# Design review: a minibinder against a GDSL-like lipase

The target was the GDSL-like Lipase/Acylhydrolase of *Anaerobiospirillum thomasii*. The site consisted mostly of loops, and the binder was an 88-residue miniprotein.

Target sequence: MSEFRVLCFGDSNTWGFVPVKLGQMTRRYDKNTRWSGILQKLLGDNSTVVNAGLNSRTTSSFKGSAYQGVNLNALETFLDTYTQSLPLNLVIIMLGTNDVKESIAQRAEHSARRIGLLIDMVREKTYVGDVPKVLVISPVPVRYIEDESYNLEYNAGVDESKKQAEYYKQMCLQKDVEFLDASKLVPQADGDDGVHLSAAAHAKLADAVYQKILKMF

Starting binder: SVSDALYVTAHFEDEDGDEYVFTLPGSKLTGEDLEEVAEEILEIMVENGDIKSFEIISVEESDDPNVATATVLMDGVEFKMIVSLLLR

Computed backbone of the complex, before any changes:
């Protein structure tokens, strides 16, 4: 049997950022703790899950920032990441959290449309193997934080982050791709910083994604 | 400039692939270039108790003026340190 290959394309909640205060050091969750790594274990040794999480990744055409020397804009970077990962059976996209930051301020409808463009790239640019299935995950909404020791930039985006699920669902219906609403598992970001997920939330997400995969394949 | 950045982020990776991140508002930093900022970040990490000691082995400037890469020791362990400016 050929290998089952999954690409997880996302942001810090895919990378595995442990919630933290500004001005404090944090770490990446271990592979056994972050959701893509748990998913790898659930799928077993005949599978490969590629974690393409990037801290601060957006769907927007936002400019002027780099993280670790890389472009944060999914529209400009997805195609190279995608084609370098081929062949794939499944692409999982979970993005939009950073779109709601005050300095970026992208509406949920526009984030959904941009993710739709990534789906189009999957369909039009699969140069090796069969076209993979796509699963879009609407991210867990951000939570309002009063404590100024945390990054408050997401506070202005709380309401918009809650709108993403419905717009993403409608876009997925239109594109005929699978959809998972992470807010049904974790209603809002449960890390102390109001943005990032706890280890328990990562485990819940991994299990739900795994169950979704069992139904898709 | 560094003080004009919204945030400054340091990413650390050791040879085993263990990764760490430190983020601070740019307004909290006084360094005039990214090498000074890298040292300032490491000093803050010592003050916070995140690490006990550090040594900067080398600093490489990149083609991106908002990014610098350093090789550092933190508590005797070698890390690749990437300092990045997040601009408005």
């Amino acid at each position: 049997m050929s290998e089952f290959r999954v690409l997880c394309f996302g942001d810090s909640n895919t990378w595995g950022f442990v919630p933290v205060k500004l001005g404090q050091m944090t770490r990446r969750y271990d592979k056994n703790t972050r959701w893509s790594g748990i998913l790898q274990k659930l799928l077993g040794d005949n599978s490969t899950v590629v974690n393409a999480g990037l801290n601060s990744r957006t769907t927007s055409s936002f400019k002027g920032s780099a993280y670790q020397g890389v472009n944060l804009n999914a529209l400009e970077t997805f195609l190279d990441t995608y084609t370098q990962s081929l062949p794939l059976n499944l692409v999982i996209i979970m993005l939009g959290t950073n779109d709601v930051k005050e300095s970026i301020a992208q509406r949920a409808e526009h984030s959904a449309r941009r993710i739709g463009l990534l789906i189009d790239m999957v369909r039009e640019k699969t140069y090796v193997g069969d076209v993979p299935k796509v699963l879009v995950i609407s991210p867990v909404p951000v939570r309002y934080i009063e404590d100024e020791s945390y990054n408050l930039e997401y506070n202005a985006g709380v309401d918009e982050s809650k709108k993403q699920a419905e717009y993403y669902k409608q876009m997925c219906l239109q594109k005929d791709v699978e959809f998972l609403d992470a807010s049904k598992l974790v209603p809002q970001a449960d890390g102390d910083d109001g943005v990032h997920l706890s280890a328990a939330a990562h485990a819940k997400l991994a299990d739900a994604v795994y169950q979704k995969i069992l139904k898709m394949f | 400039s560094v003080s004009d950045a919204l945030y400054v982020t340091a990413h650390f990776e050791d040879e085993d692939g263990d990764e760490y991140v430190f983020t601070l508002p740019g307004s909290k930093l006084t360094g005039e270039d990214l090498e000074e900022v890298a040292e300032e970040i490491l000093e803050i990490m010592v003050e916070n108790g995140d690490i006990k000691s550090f040594e900067i082995i080398s600093v490489e400037e990149s083609d991106d003026p908002n990014v610098a890469t350093a090789t550092v020791l933190m508590d005797g362990v070698e890390f690749k340190m990437i300092v990045s400016l997040l601009l408005r």

In the starting model, binder strand 2 paired with the backbone of target Gly23, Thr26 and Arg28. Helix 1 covered target Met25, while strands 1 and 5 met the target loop around Gln68. All structures and binding effects here were computed, not measured. Each mutant was built on, and compared with, the incumbent: the best design up to that point.

## The sheet face and its surroundings

After Y7D/H11F, both on strand 1, predicted affinity was lower. Binder Tyr7 had rested against target Leu22 and hydrogen-bonded to Asn151; aspartate lost both and sat near the like charge of target Glu153. Binder Phe11 still touched target Gln68, but without histidine's hydrogen bond. Either swap could have been responsible.

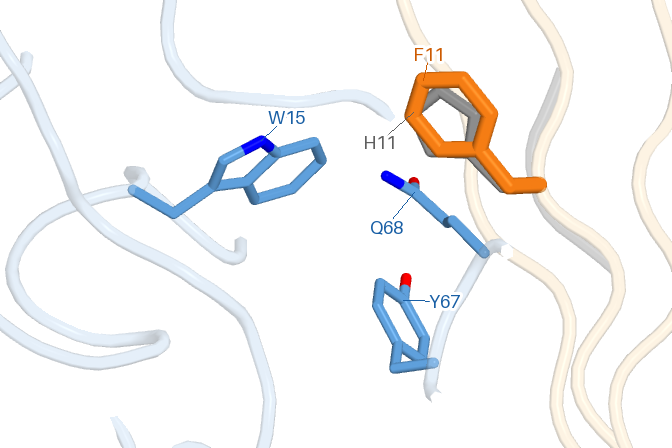
H11F beside target Trp15, Tyr67 and Gln68, with the old side chain gray, the new one orange and target residues blue. Throughout, dashed lines are the polar contacts of just the one model drawn; the discussion ignores those that don't recur across predictions.

V21S/M45F/V67L/L86K was predicted to reduce affinity sharply. Binder Val21, on strand 2, had nestled against target Trp15 and Phe17, an aromatic surface ill suited to serine. Binder Met45 had met target Met25, binder Val67 had met target Gly69, and binder Leu86 had only grazed the site. The mutant could not be placed reliably, so the cause remained open.

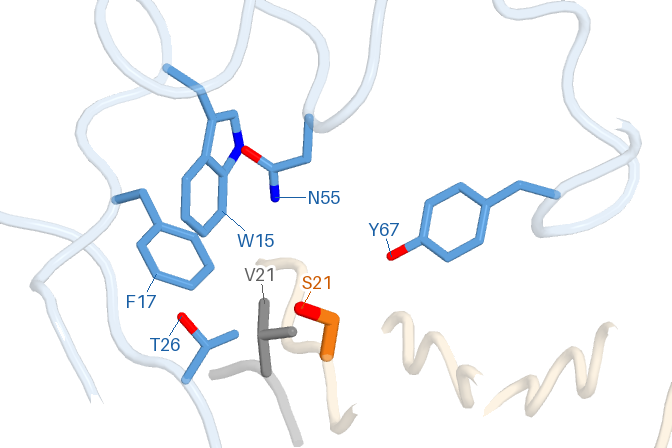
V21S with target Trp15, Phe17, Thr26, Asn55 and Tyr67.

On the binder's sheet, H11F/V21A/L85I/L87H greatly weakened modelled binding. Binder Ala21 kept the backbone pairing with target Thr26 but no longer reached Trp15 or Phe17. Binder Phe11 again lacked the bond to target Gln68, and the strand 5 swaps made little contact. The binder shifted, its Glu19 losing packing on target Trp15 and Arg28 along with the backbone bond to Arg28. Valine's bulk may have helped seat strand 2, though it was not tested alone.

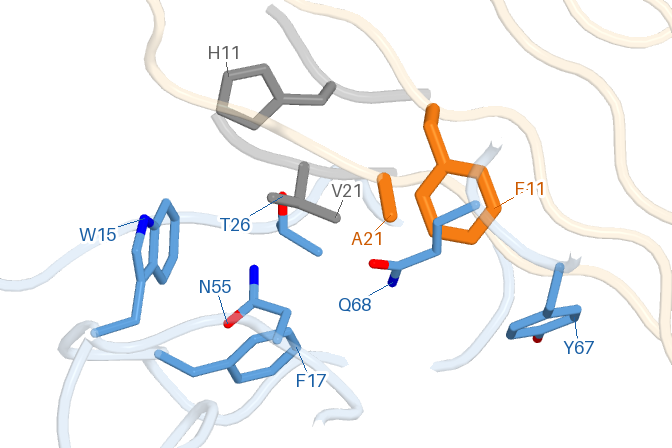
V21A and H11F with target Trp15, Phe17, Thr26 and Gln68.

Y7E/P25I/M45L/I82T probably made a better binder, by prediction, and became the incumbent. Binder Glu7 kept a hydrogen bond to target Asn151 and formed a salt bridge with Lys101, which the shorter aspartate had not made. Binder Ile25, Leu45 and Thr82 retained their respective target partners, Leu22, Met25 and Gln68. Elsewhere, binder Leu6 gained target Ser103, and binder Phe12 replaced Phe22 against target Met25. No single swap could claim the gain.

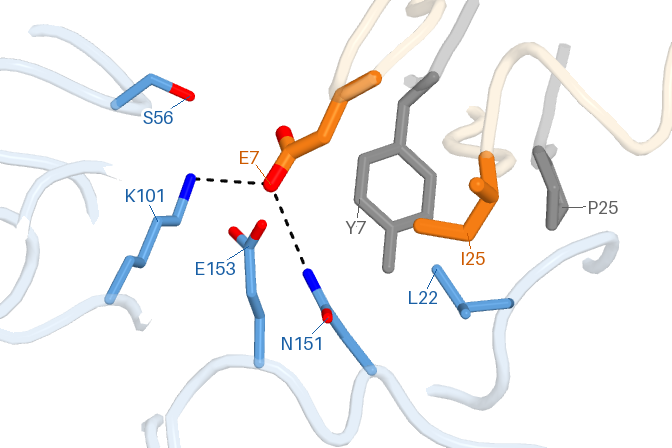
Y7E and P25I with target Leu22, Lys101, Asn151 and Glu153.

## Strands 1 and 2

After H11E/V21S, computed affinity was far lower. The swaps removed the histidine that had bonded to target Gln68 and the valine that had lain against target Trp15 and Phe17. No dependable binding arrangement emerged, as with the earlier mutant carrying V21S. This suggested a need for nonpolar bulk at binder position 21, although H11E may have contributed.

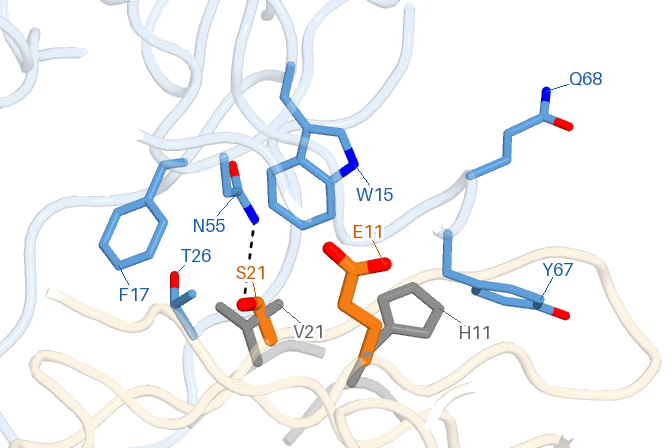
V21S and H11E with target Trp15, Phe17, Thr26 and Gln68.

Relative to the incumbent, T23Y/S84I was predicted to reduce affinity severely. Binder Tyr23 kept the backbone pairing with target Gly23 and added contacts with Phe17 and Asn151. On strand 5, Ile84 touched target Val70 but lacked the hydroxyl that had bonded to the target's Gln68 backbone. Binder Phe22 and Asp50 also came away from target Gln24 and Met25, respectively. The new contacts apparently did not repay these losses.

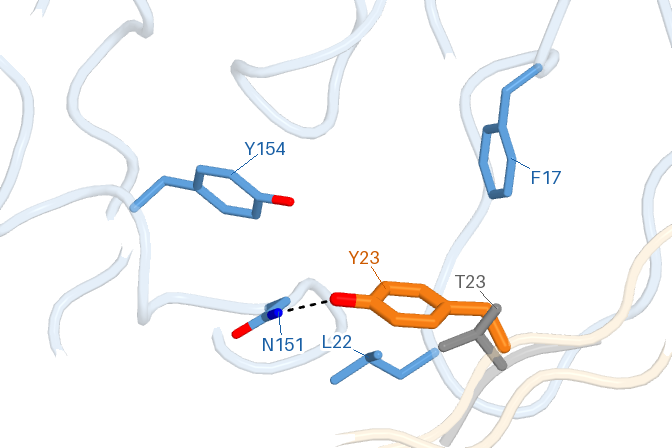
T23Y with target Phe17, Leu22, Asn151 and Tyr154.

Across strands 1 and 2, T9E/T23I weakened predicted binding. Binder Glu9 traded threonine's packing against target Tyr67 for a hydrogen bond to Asn55. The binder moved, and its Ile23 also met target Asn55, abandoning Leu22 and the backbone pairing with Gly23. Side-chain swaps could thus cost a main-chain bond.

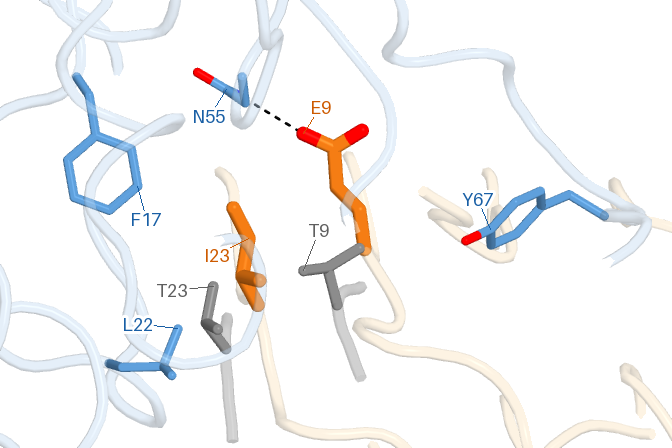
T23I and T9E with target Phe17, Leu22, Asn55 and Tyr67.

On strand 1, L6P/E7Y was probably neutral for modelled binding, and was not kept. Binder Pro6 lost leucine's contact with target Ser103. The restored Tyr7 gave up the salt bridge to target Lys101 but regained packing against Leu22 and Asn151. The salt bridge therefore looked replaceable.

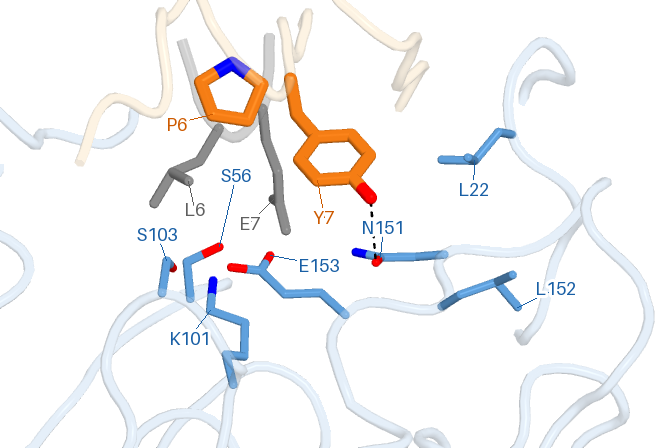
E7Y and L6P with target Leu22, Lys101, Ser103 and Asn151.

## Strand 5 and the end of helix 1

After L86F/L87P, expected affinity was lower. Binder Phe86 extended leucine's contact with target Phe62 to Ser56, Ser65 and Leu72, while binder Pro87 settled against target Gly64, which leucine had only brushed. These fuller contacts did not explain the decline. Proline's constrained backbone and missing amide hydrogen may have suited the strand poorly.

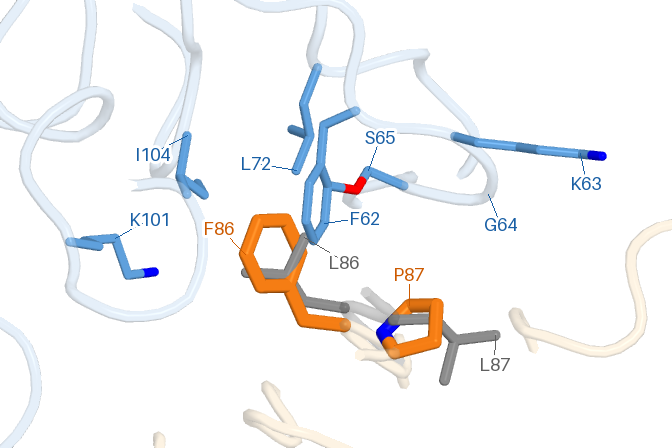
L86F and L87P with target Phe62, Gly64, Ser65 and Leu72.

N48I/L85S was predicted to bind less tightly than the incumbent. On helix 1, Asn48 had hydrogen-bonded to the backbone of target Gly23, which isoleucine's side chain could not do. On strand 5, Ser85 lost the main-chain bond that leucine had made to target Ser65. Binder Asp50 also left target Met25, so several losses could have contributed.

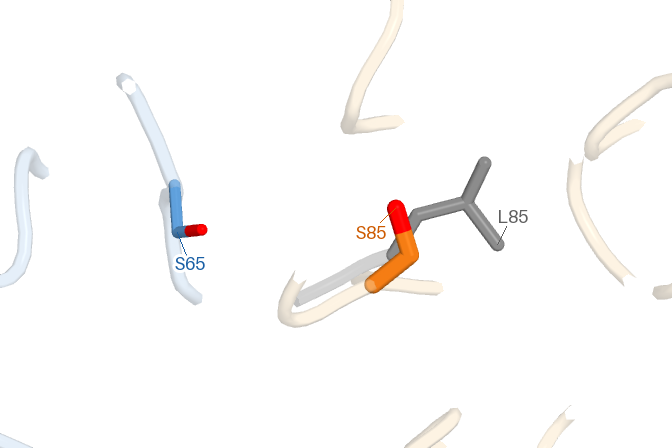
L85S beside target Ser65.

In helix 1 and the following loop, I44L/D50H left computed binding about as it was, and the incumbent stayed. Binder Ile44 had scarcely reached target Gly23, and leucine made no lasting contact. Binder His50 kept the packing against target Met25 and added hydrogen bonds to its backbone and to Gln24. Such bonds may merely have replaced bonds to water.

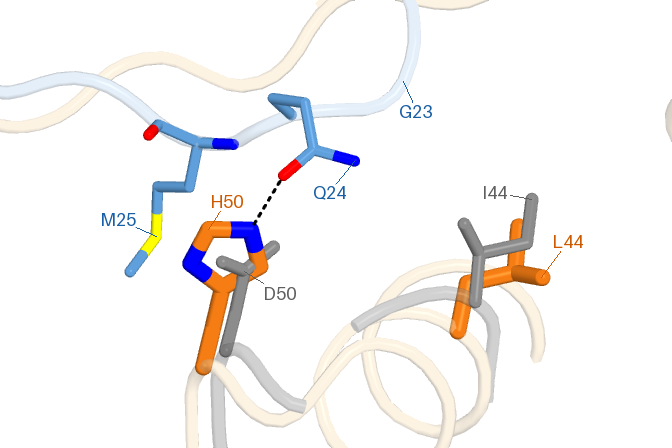
D50H and I44L with target Gly23, Gln24 and Met25.

## Around target Tyr67 and Met25

T9M/D64N was predicted to make a better binder, and both swaps were carried forward. On strand 1, Met9 kept threonine's contact with target Tyr67 and also reached Asn55, while binder Ser84 gained packing against that same tyrosine. Binder loop residue 64 only skimmed target Ala66 before and after. The long, flexible methionine offered the more visible explanation, but removing a negative charge could also have helped.

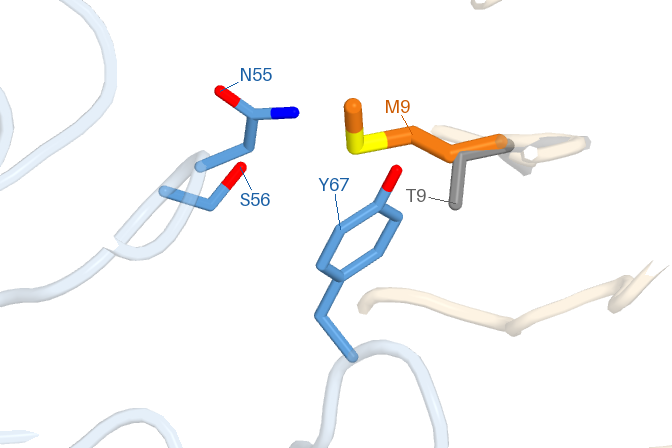
T9M with target Asn55, Ser56 and Tyr67.

After F12I/N48Q, modelled affinity was lower. Binder Gln48 preserved the bond to the target's Gly23 backbone, but Ile12 on strand 1 hardly reached target Met25, where phenylalanine had packed. Binder Asp50 and Met74 lost that methionine too, and binder Leu86 lost target Leu72. Thinner packing around the methionine was a plausible cause.

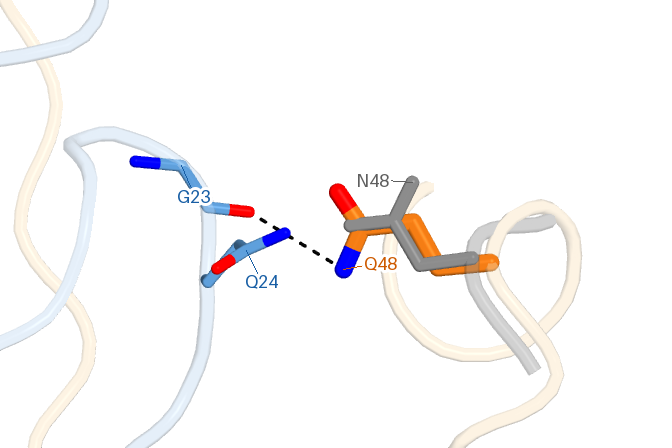
N48Q beside target Gly23 and Gln24.

F22W/T82N was predicted to roughly preserve affinity, and was not adopted. On strand 2, Trp22 kept phenylalanine's contacts with target Gly23 and Gln24 and added a hydrogen bond to the Gly23 backbone. Binder Asn82 lay against target Gln68 as threonine had. Binder Asp50 lost target Met25, perhaps offsetting the added bond.

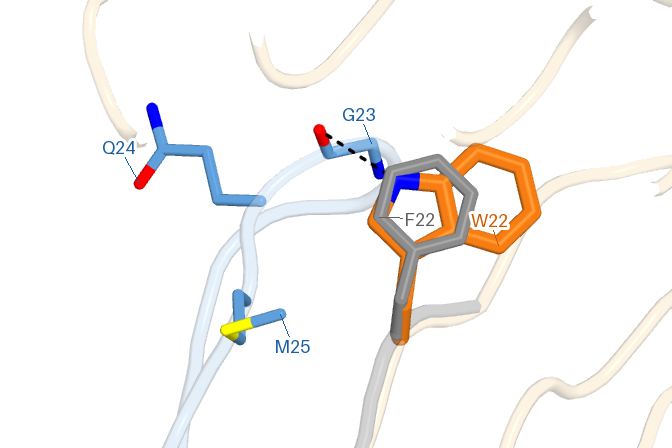
F22W with target Gly23, Gln24 and Met25.

## The edge near target Lys101

Near the binder's N-terminus, A5E/E7Q strengthened predicted binding and became the incumbent. Loop residue 5 had no stable target contact as either alanine or glutamate. Binder Gln7 gave up the salt bridge to target Lys101 and the hydrogen bond to Asn151. Meanwhile, the backbones of binder Leu87 and Arg88 bonded to target Lys101, and that leucine gained target Ser103. Releasing the lysine may have let the binder's C-terminus engage it, though neither swap was isolated.

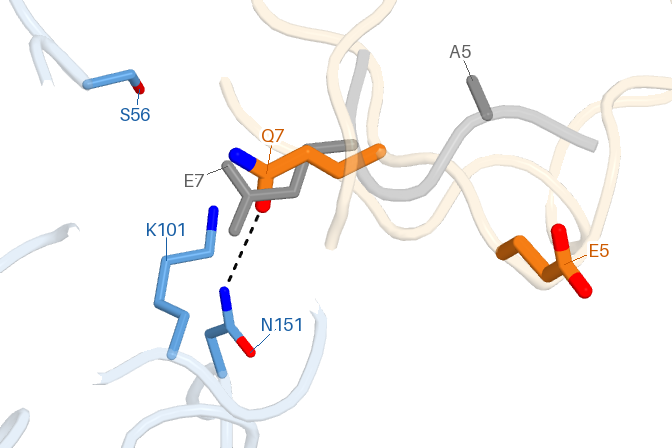
E7Q and A5E with target Ser56, Lys101 and Asn151.

## The whole interface

The best design carried A5E/Y7Q/T9M/P25I/M45L/D64N/I82T relative to the start. It was predicted to bind far better than the starting binder, with a confidently modelled interface.

Final binder: SVSDELQVMAHFEDEDGDEYVFTLIGSKLTGEDLEEVAEEILEILVENGDIKSFEIISVEESDNPNVATATVLMDGVEFKMTVSLLLR

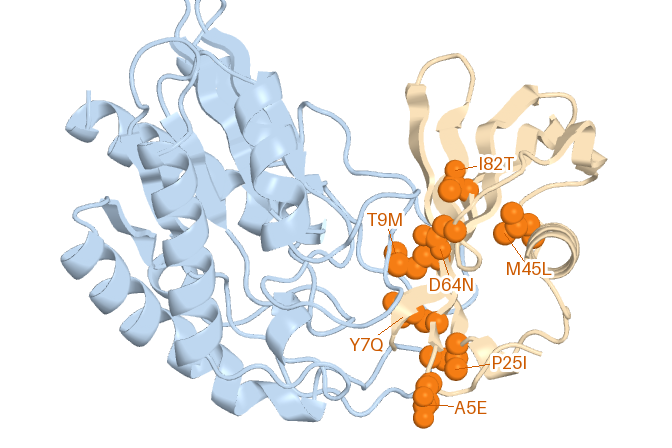
The final complex, with the target pale blue, the binder pale orange and side chains that differ from the start as orange spheres.

The predictions favored keeping binder Glu19, Val21 and Thr23 paired with the backbone of target Arg28, Thr26 and Gly23. They favored nonpolar side chains at binder position 21 against target Trp15 and Phe17, at 9 against target Tyr67, and at 25 against target Leu22, with binder Phe12 and Leu45 around target Met25. Hydrogen-bonding side chains were preferred at binder positions 11 and 84, facing target Gln68, and at 48, facing target Gly23. Binder position 7 accepted tyrosine, glutamate or glutamine, and the best design held target Lys101 through its C-terminal backbone.

Because every mutant combined swaps, these preferences remained inferences. The predictions argued against shrinking binder Val21 or Phe12, replacing His11 or Thr23, putting isoleucine at 48 or 84, or introducing proline into strand 5. Added contacts alone were no assurance of better predicted binding.